Researcher: A phenylalanine sits among the polar side chains on the strands of our target, a LytTr DNA-binding domain-containing protein from Anaerosporobacter. We start from a helical minibinder of 70 residues.

Target: MLVHTEKIESGEDEVIIRYKVMTKQVKDIIEYMSVQVPPILGSIDKEQYILLQNDIYYFESVDNTVFAYTKKNSYETKHTLNELESVVSDRRFFRCNKSVIVNINKIQSLRSNVGNKIDATLDNQEHIIISRRYAKDFRRCLNGEN

Starting binder: QRYREANQKLYNVYREFRRVYYSNPGIDKDELLEEFKNKVNEVLKRLLDDKEDYEDFRDRWQSKFKEFLE

Here is the predicted structure of the unmutated complex.
């Protein structure tokens, strides 16, 4: 197995796994990488699921329970929204109001709404409101600023 | 455990009703809220024992959608 490394000056660190056959060795390497970027565990009823961050549209807190929504289902998570902000990619996820963290890559369009809010339409046609308190930071996030 | 399944189901109902609201400008909010309340009651009757006291749980969910409409 060959190992290649490249130092980058900007952007996110990445690992590229090229393989001819999905061997146990390759699976073990992939599994090790997943521990370095922790999965989001979600549950439906008594069953637990491993949720890939890229599949999640948003997290929403309702009555002290945080749900993760994907294209197929909503899943209960054990995290708070504050914990999720530390766990998820800050280049993909943004806290858009006190109850919601949205996946920016799922936003199809934005429209100004009453009260200096932003109405974000997701690519599944759902709407998420970015509240006035968060709108300034959201615009910075879109421009790649901190 | 039973509340965990009810939470999941009610969250899906809540999201469904939000989608209806956004898809239908000018919809009667009071009528939509009443439909949501009826759906919450239907789900809880199906999932929870008749003898369980779930009034607080029901009321919290029904209030969540009322707050959304406001």
């Amino acid at each position: 197995m060959l190992v290649h490394t490249e130092k980058i000056e900007s952007g996110e660190d990445e690992v590229i796994i090229r393989y001819k056959v999905m061997t146990k060795q390759v699976k073990d390497i992939i599994e090790y990488m997943s521990v370095q970027v922790p999965p989001i565990l979600g549950s439906i009823d008594k069953e637990q699921y491993i949720l890939l961050q890229n599949d999640i549209y948003y997290f929403e807190s309702v009555d002290n329970t945080v749900f993760a929504y994907t294209k197929k289902n909503s899943y209960e998570t054990k995290h708070t929204l504050n914990e999720l902000e530390s766990v998820v990619s800050d280049r993909r996820f943004f806290r858009c109001n006190k109850s919601v963290i949205v996946n920016i890559n799922k936003i199809q369009s934005l429209r100004s709404n009453v009260g200096n809010k932003i109405d974000a339409t997701l690519d599944n046609q759902e709407h998420i409101i970015i509240s006035r308190r968060y709108a300034k930071d959201f615009r910075r996030c879109l421009n790649g600023e901190n | 455990q039973r509340y965990r399944e009810a939470n999941q189901k009610l969250y899906n109902v809540y999201r469904e009703f939000r989608r209806v609201y956004y898809s239908n400008p000018g919809i009667d909010k009071d009528e939509l809220l009443e439909e949501f309340k009826n759906k919450v009651n239907e789900v809880l009757k199906r999932l929870l024992d008749d003898k369980e006291d779930y009034e607080d749980f029901r009321d919290r969910w029904q209030s969540k959608f009322k707050e959304f409409l406001e």

Modeller: Every structure and effect on binding here is a model's prediction, not a measurement. Mutated residues are always the binder's, and the partners they touch are the target's.

Researcher: The first candidate has Tyr11 to Met and Arg18 to His, in helix 1. Tyr11 hydrogen-bonds to Glu60 and lies against Val62, Phe67 and Ser74, while Arg18 binds Tyr58 and Glu60. Is the complex more or less stable?

Modeller: Much less stable, by prediction, with no reliable placement. Methionine lacks the flat ring and histidine lacks arginine's reach and dependable charge, so either could be responsible.

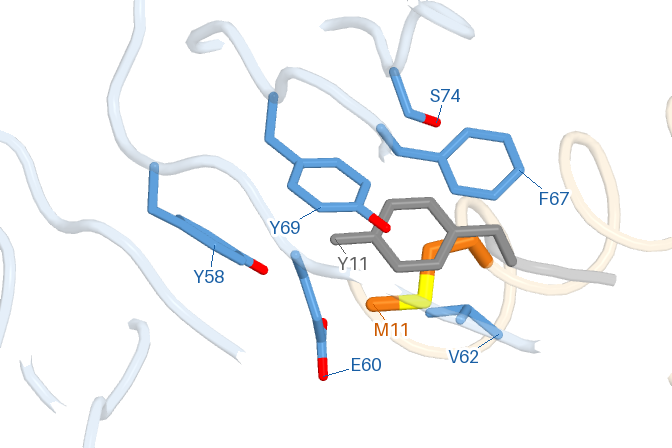
Tyr11 to Met near Glu60, Val62 and Phe67, with the old side chain gray, the new one orange and target residues blue. Dashes in these pictures mark polar contacts in a single prediction; some don't hold up in repeat predictions, and the text doesn't count them.

Researcher: Take Gln1 to Thr with Arg4 to Gln. Gln1 has no lasting partner, and Arg4 hydrogen-bonds to Ser43. Gain, loss or neutral?

Modeller: Neutral in the model. Both new residues graze Asp45, and Gln4 also brushes Glu76. The Ser43 bond seems dispensable, and the starting design stays.

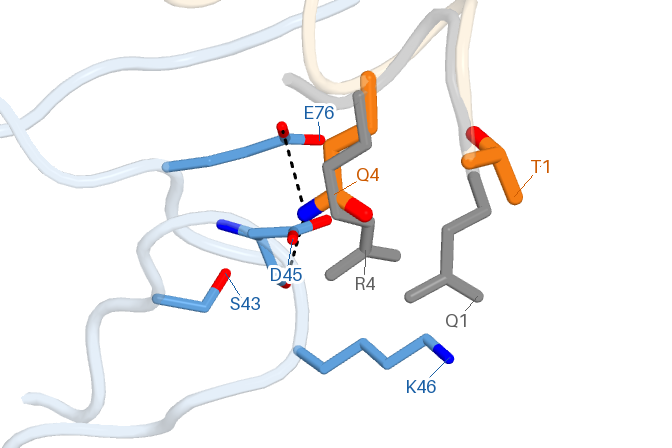
Arg4 to Gln and Gln1 to Thr near Ser43, Asp45 and Glu76.

Researcher: Do Gln1 to Asp and Glu5 to Asp push affinity up or down? Glu5 sits near the similarly charged Asp45.

Modeller: Predicted affinity goes down, and the binding position becomes uncertain. Extra negative charge near Asp45 may hurt, as may aspartate's poor fit in helices.

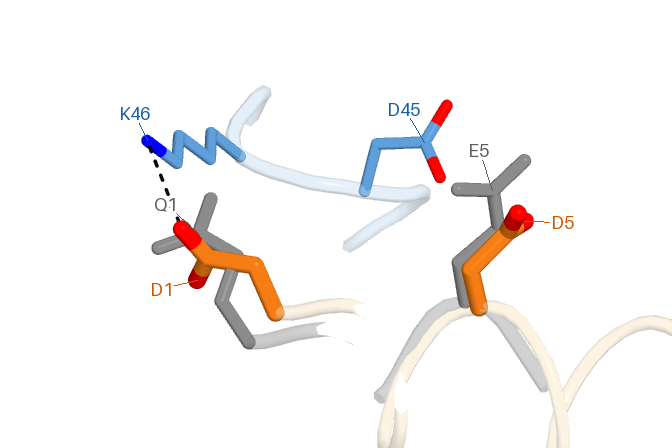
Glu5 to Asp and Gln1 to Asp near Asp45 and Lys46.

Researcher: How stable is the complex with Gln8 to Asn and Tyr22 to Thr? Gln8 touches Phe67 and hydrogen-bonds to the Ser43 backbone, and Tyr22 rests on His127.

Modeller: Far less stable, the model suggests, with no dependable arrangement. Both side chains shrink and may fall short of their partners.

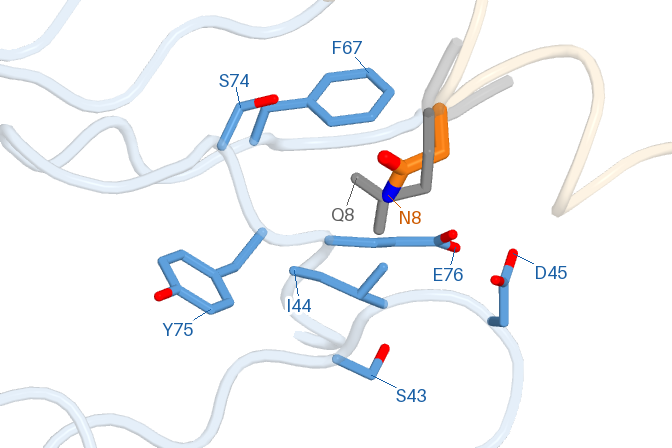
Gln8 to Asn near Ser43, Ile44 and Phe67.

Researcher: How would you label Arg4 to Tyr with Glu5 to Val, replacing the Ser43 partner and the acid near Asp45?

Modeller: Neutral for predicted binding. Tyr4 lies against Asp45 and Lys46, and Val5 against Asp45. The binder's Trp61 gains contact with the target's Phe67 as the binder's Gln8 loses it, so the changes may cancel.

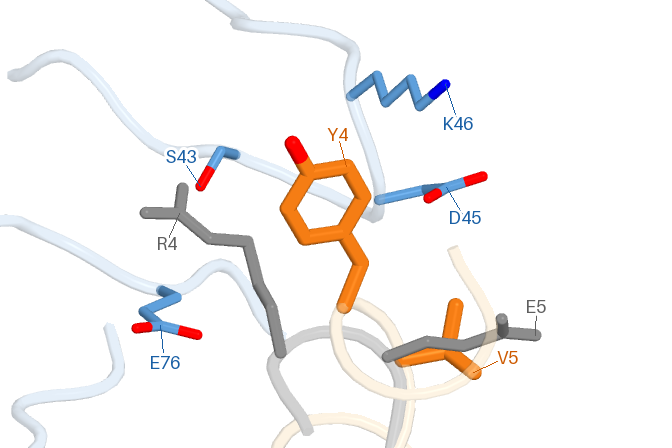
Arg4 to Tyr and Glu5 to Val near Ser43, Asp45 and Lys46.

Researcher: Which way does affinity go with Arg4 to Gln and Gln8 to Phe? Both original residues hydrogen-bond to Ser43.

Modeller: Down, as computed, without a clear binding mode. Gln4 is tolerated in an earlier candidate, so I suspect the rigid ring at 8 fits badly beside the target's Phe67.

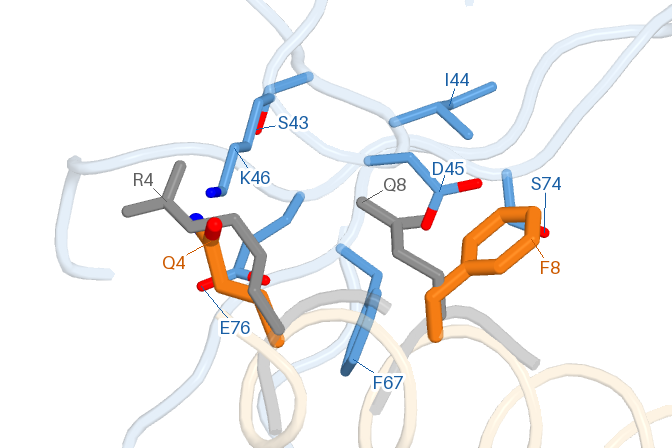
Gln8 to Phe and Arg4 to Gln near Ser43, Asp45 and Phe67.

Researcher: Asn12 hydrogen-bonds to Ser74, and Arg19 forms a salt bridge with Glu126. Would Asn12 to Lys with Arg19 to Phe stabilize the complex?

Modeller: It is predicted to be less stable, and the model cannot settle its position. Losing either polar link could explain that.

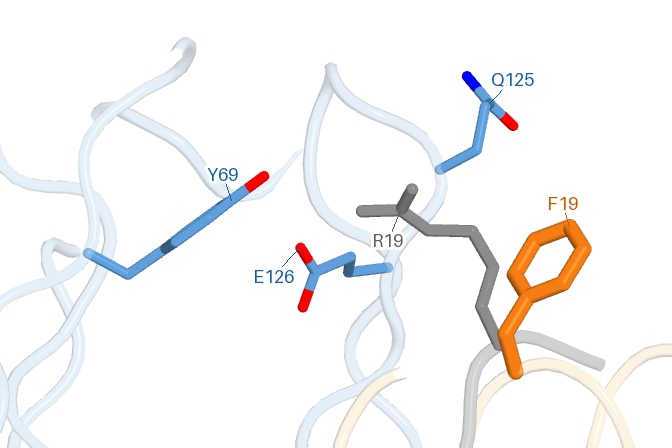
Arg19 to Phe near Tyr69, Gln125 and Glu126.

Researcher: Consider Tyr14 to Arg and Arg60 to Lys. Tyr14 skims Glu60 and Val62, while the binder's Arg60, in helix 3, pairs with Asp63. Gain or loss?

Modeller: A large predicted loss, with no trustworthy placement. Tyr14's faint contacts hardly explain it, though lysine may hold Asp63 less well than arginine's forked tip.

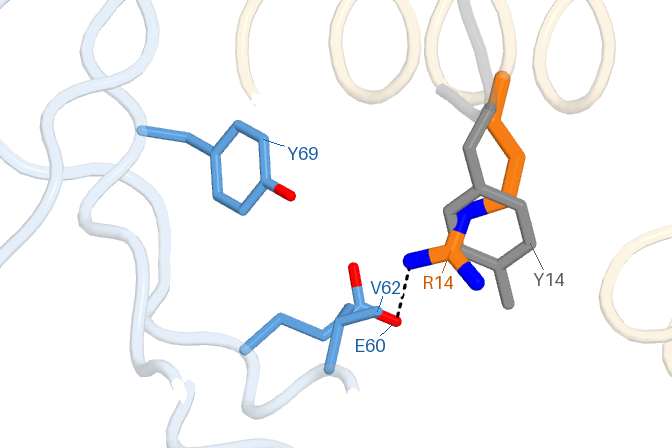
Tyr14 to Arg near Glu60, Val62 and Tyr69.

Researcher: What is your opinion of Tyr11 to Leu with Asn12 to Gln? Both original residues touch Ser74, and Tyr11 also covers Val62 and Phe67.

Modeller: Expected affinity falls sharply, and the docking is unresolved. Leucine, like methionine, may be a poor substitute for a ring, though the longer amide at 12 could also misfit.

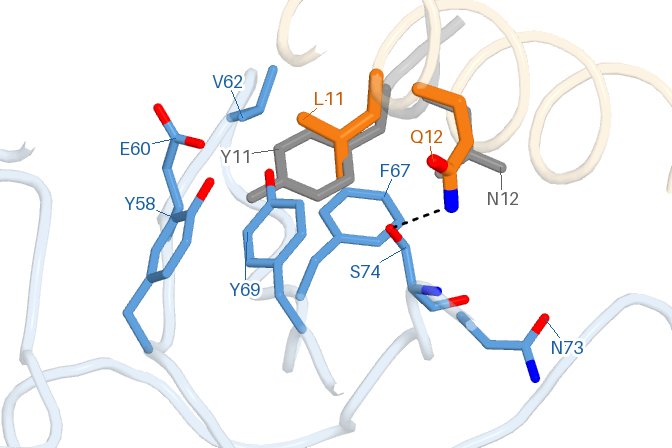
Tyr11 to Leu and Asn12 to Gln near Glu60, Phe67 and Ser74.

Researcher: With Glu5 to Tyr beside Asp45, and Asn12 to Arg at the Ser74 bond, is the complex more or less stable?

Modeller: Less stable in the prediction, with no firm geometry. Removing the acid at 5 is tolerated with valine, so I lean toward the long arginine disrupting the Ser74 contact.

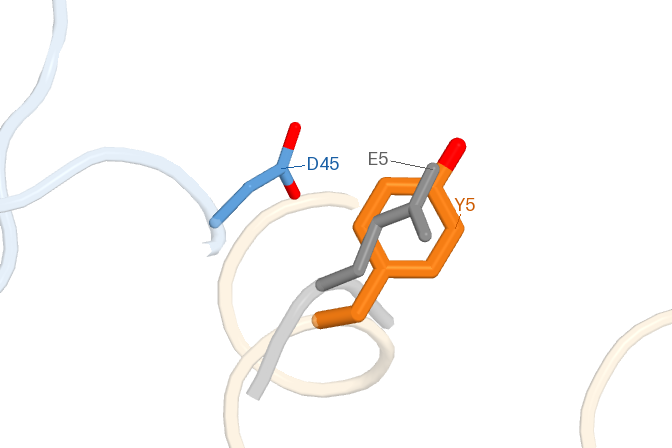
Glu5 to Tyr near Asp45.

Researcher: Label Asn12 to Thr with Tyr14 to Lys, replacing the Ser74 partner and the ring that skims Glu60 and Val62.

Modeller: A large computed loss, leaving the interface undefined. Threonine may not reach Ser74, or position 14 may dislike a flexible cation. The pairing cannot separate these.

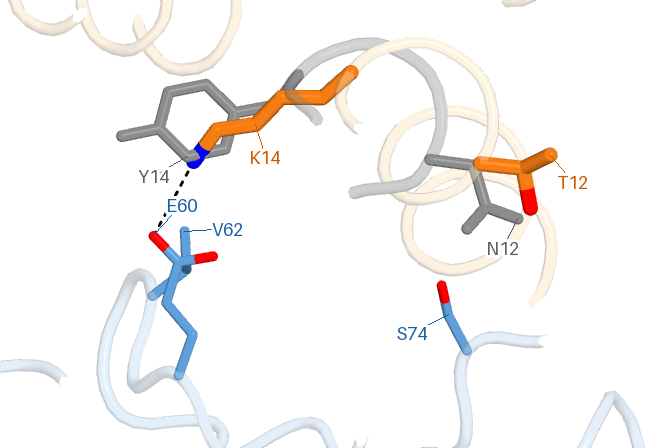
Asn12 to Thr and Tyr14 to Lys near Glu60, Val62 and Ser74.

Researcher: Arg15 hydrogen-bonds to Tyr58 and Tyr69 and pairs with Glu126, while Lys64 leans on Val62. Up or down for Arg15 to Phe with Lys64 to Gln?

Modeller: Far down, by prediction, with no convincing arrangement. Phenylalanine can make none of those polar bonds, which makes it the likelier cause, though Gln64 may contribute.

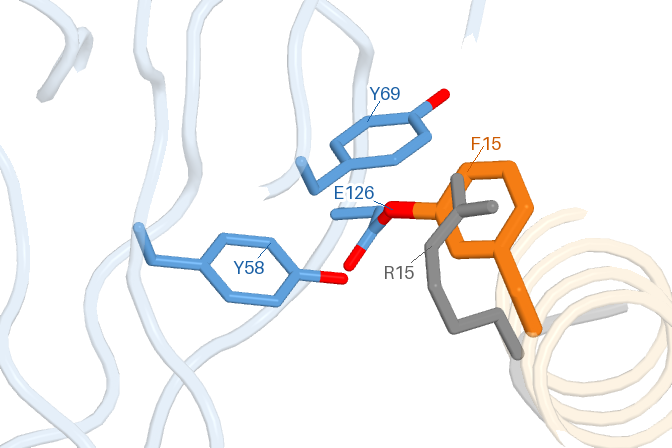
Arg15 to Phe near Tyr58, Tyr69 and Glu126.

Researcher: What happens to stability with Gln8 to Leu and Tyr11 to Glu? Both original residues touch Phe67, and they hydrogen-bond to Ser43 and Glu60 respectively.

Modeller: Modelled stability drops greatly, and the binder finds no definite seat. Glu11 would put an acid beside the target's Glu60 and leave nonpolar surface uncovered.

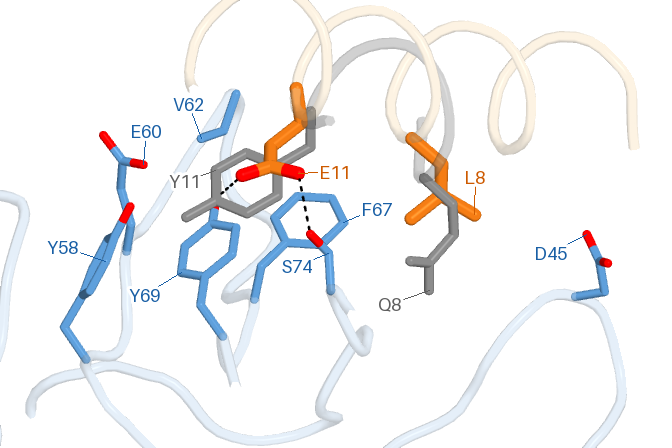
Tyr11 to Glu and Gln8 to Leu near Glu60, Val62 and Phe67.

Researcher: And Gln8 to Leu with Tyr11 to Phe, at those same contacts around Phe67? Gain, loss or neutral?

Modeller: A large predicted gain, making this the best design so far. Leu8 nestles against Ile44, Phe67, Ser74 and Tyr75, while Phe11 keeps the ring's packing without the Glu60 hydrogen bond. The binder's Trp61 also reaches Phe67, and its Arg18 reaches Glu126. A nonpolar cluster around the target's Phe67 probably outweighs the lost hydrogen bonds. Neither mutation earns the credit alone, but with Leu8 present, phenylalanine at 11 does far better than glutamate.

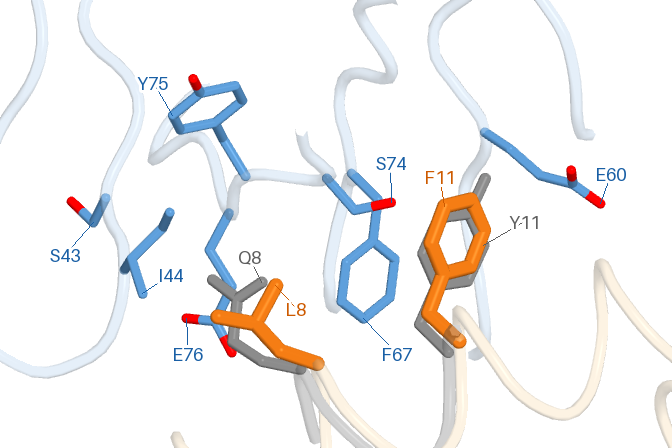
Gln8 to Leu and Tyr11 to Phe near Ile44, Phe67 and Ser74.

Researcher: On that design, Arg4 touches Asp45, hydrogen-bonds to its backbone and pairs with Glu76, while Tyr22 rests on His127. Where do Arg4 to Glu and Tyr22 to Phe send affinity?

Modeller: Up, as predicted, so both carry forward. Phe22 contacts Ile129 as well as His127, plausibly because a ring without a hydroxyl suits that greasy neighbor. Glu4 hydrogen-bonds to the backbone of Asp45 and Lys46, which may offset sitting near the acidic Asp45 and Glu76. Either mutation could supply the gain.

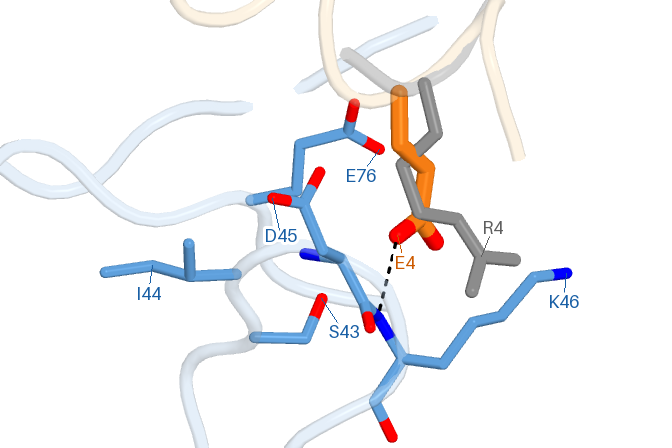
Arg4 to Glu near Asp45, Lys46 and Glu76.

Researcher: Would adding Glu5 to Arg and Asn7 to Arg make the complex more or less stable? Glu5 remains near Asp45, and Asn7 touches Phe67.

Modeller: About equally stable in the model, so neither is kept. Arg5 forms a salt bridge with Asp45, and Arg7 forms one with Glu76 while touching Thr65 and Phe67. Water may compete for these charges, leaving little net benefit.

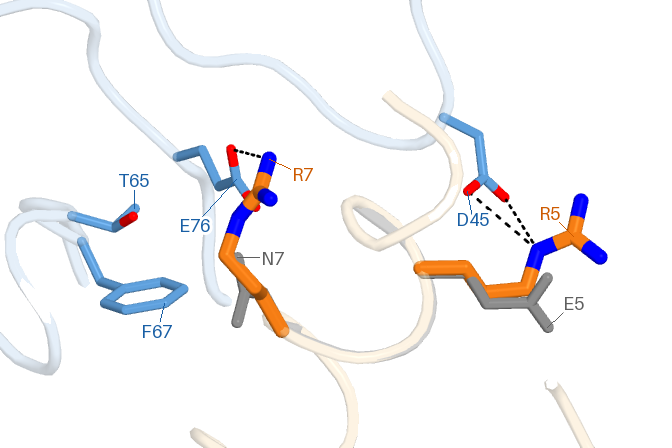
Asn7 to Arg and Glu5 to Arg near Asp45, Phe67 and Glu76.

Researcher: How would you label Arg19 to Gln with Asn38 to Ala, the latter in helix 2? Neither has a lasting partner in the best design so far.

Modeller: Neutral, as computed, and not carried forward. Gln19 hydrogen-bonds to the Gln125 backbone, apparently to little effect, and Ala38 makes no persistent contact.

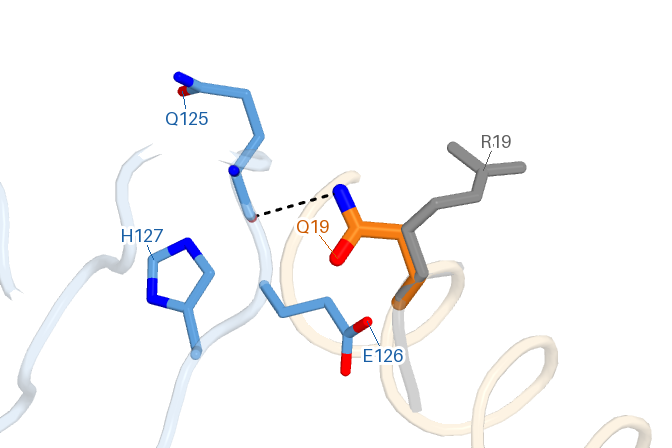
Arg19 to Gln near Gln125, Glu126 and His127.

Researcher: Which design comes out best overall?

Modeller: The one with Arg4 to Glu, Gln8 to Leu, Tyr11 to Phe and Tyr22 to Phe. It is predicted to bind far better than the start, with a confidently modelled interface.

Final binder: QRYEEANLKLFNVYREFRRVYFSNPGIDKDELLEEFKNKVNEVLKRLLDDKEDYEDFRDRWQSKFKEFLE

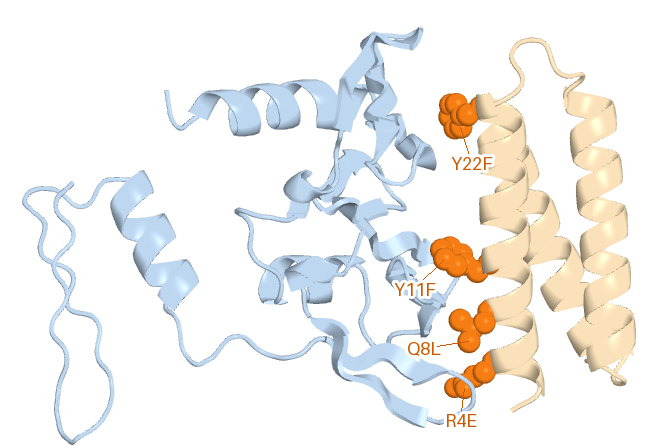
The whole final complex, with the target pale blue, the binder pale orange and side chains that differ from the start as orange spheres.

Researcher: What does this target want from a binder?

Modeller: The predictions favor nonpolar cover for the target's Phe67, supplied by the binder's Leu8, Phe11 and Trp61, and a ring at binder position 22 against the target's His127 and Ile129. Between these patches, they favor keeping the binder's Asn12 for Ser74, Arg15 for Tyr58, Tyr69 and Glu126, and Arg18 for Tyr58, Glu60 and Glu126. From helix 3, the binder's Arg60 pairs with the target's Asp63, and its Lys64 with Glu60.

Binder position 4 accepts varied chemistry, and extra salt bridges from 5 and 7 bring no predicted gain. The predictions argue against losing the ring at 11, replacing Asn12, putting a cation at 14, or using asparagine or phenylalanine at 8, although each warning rests on paired mutations.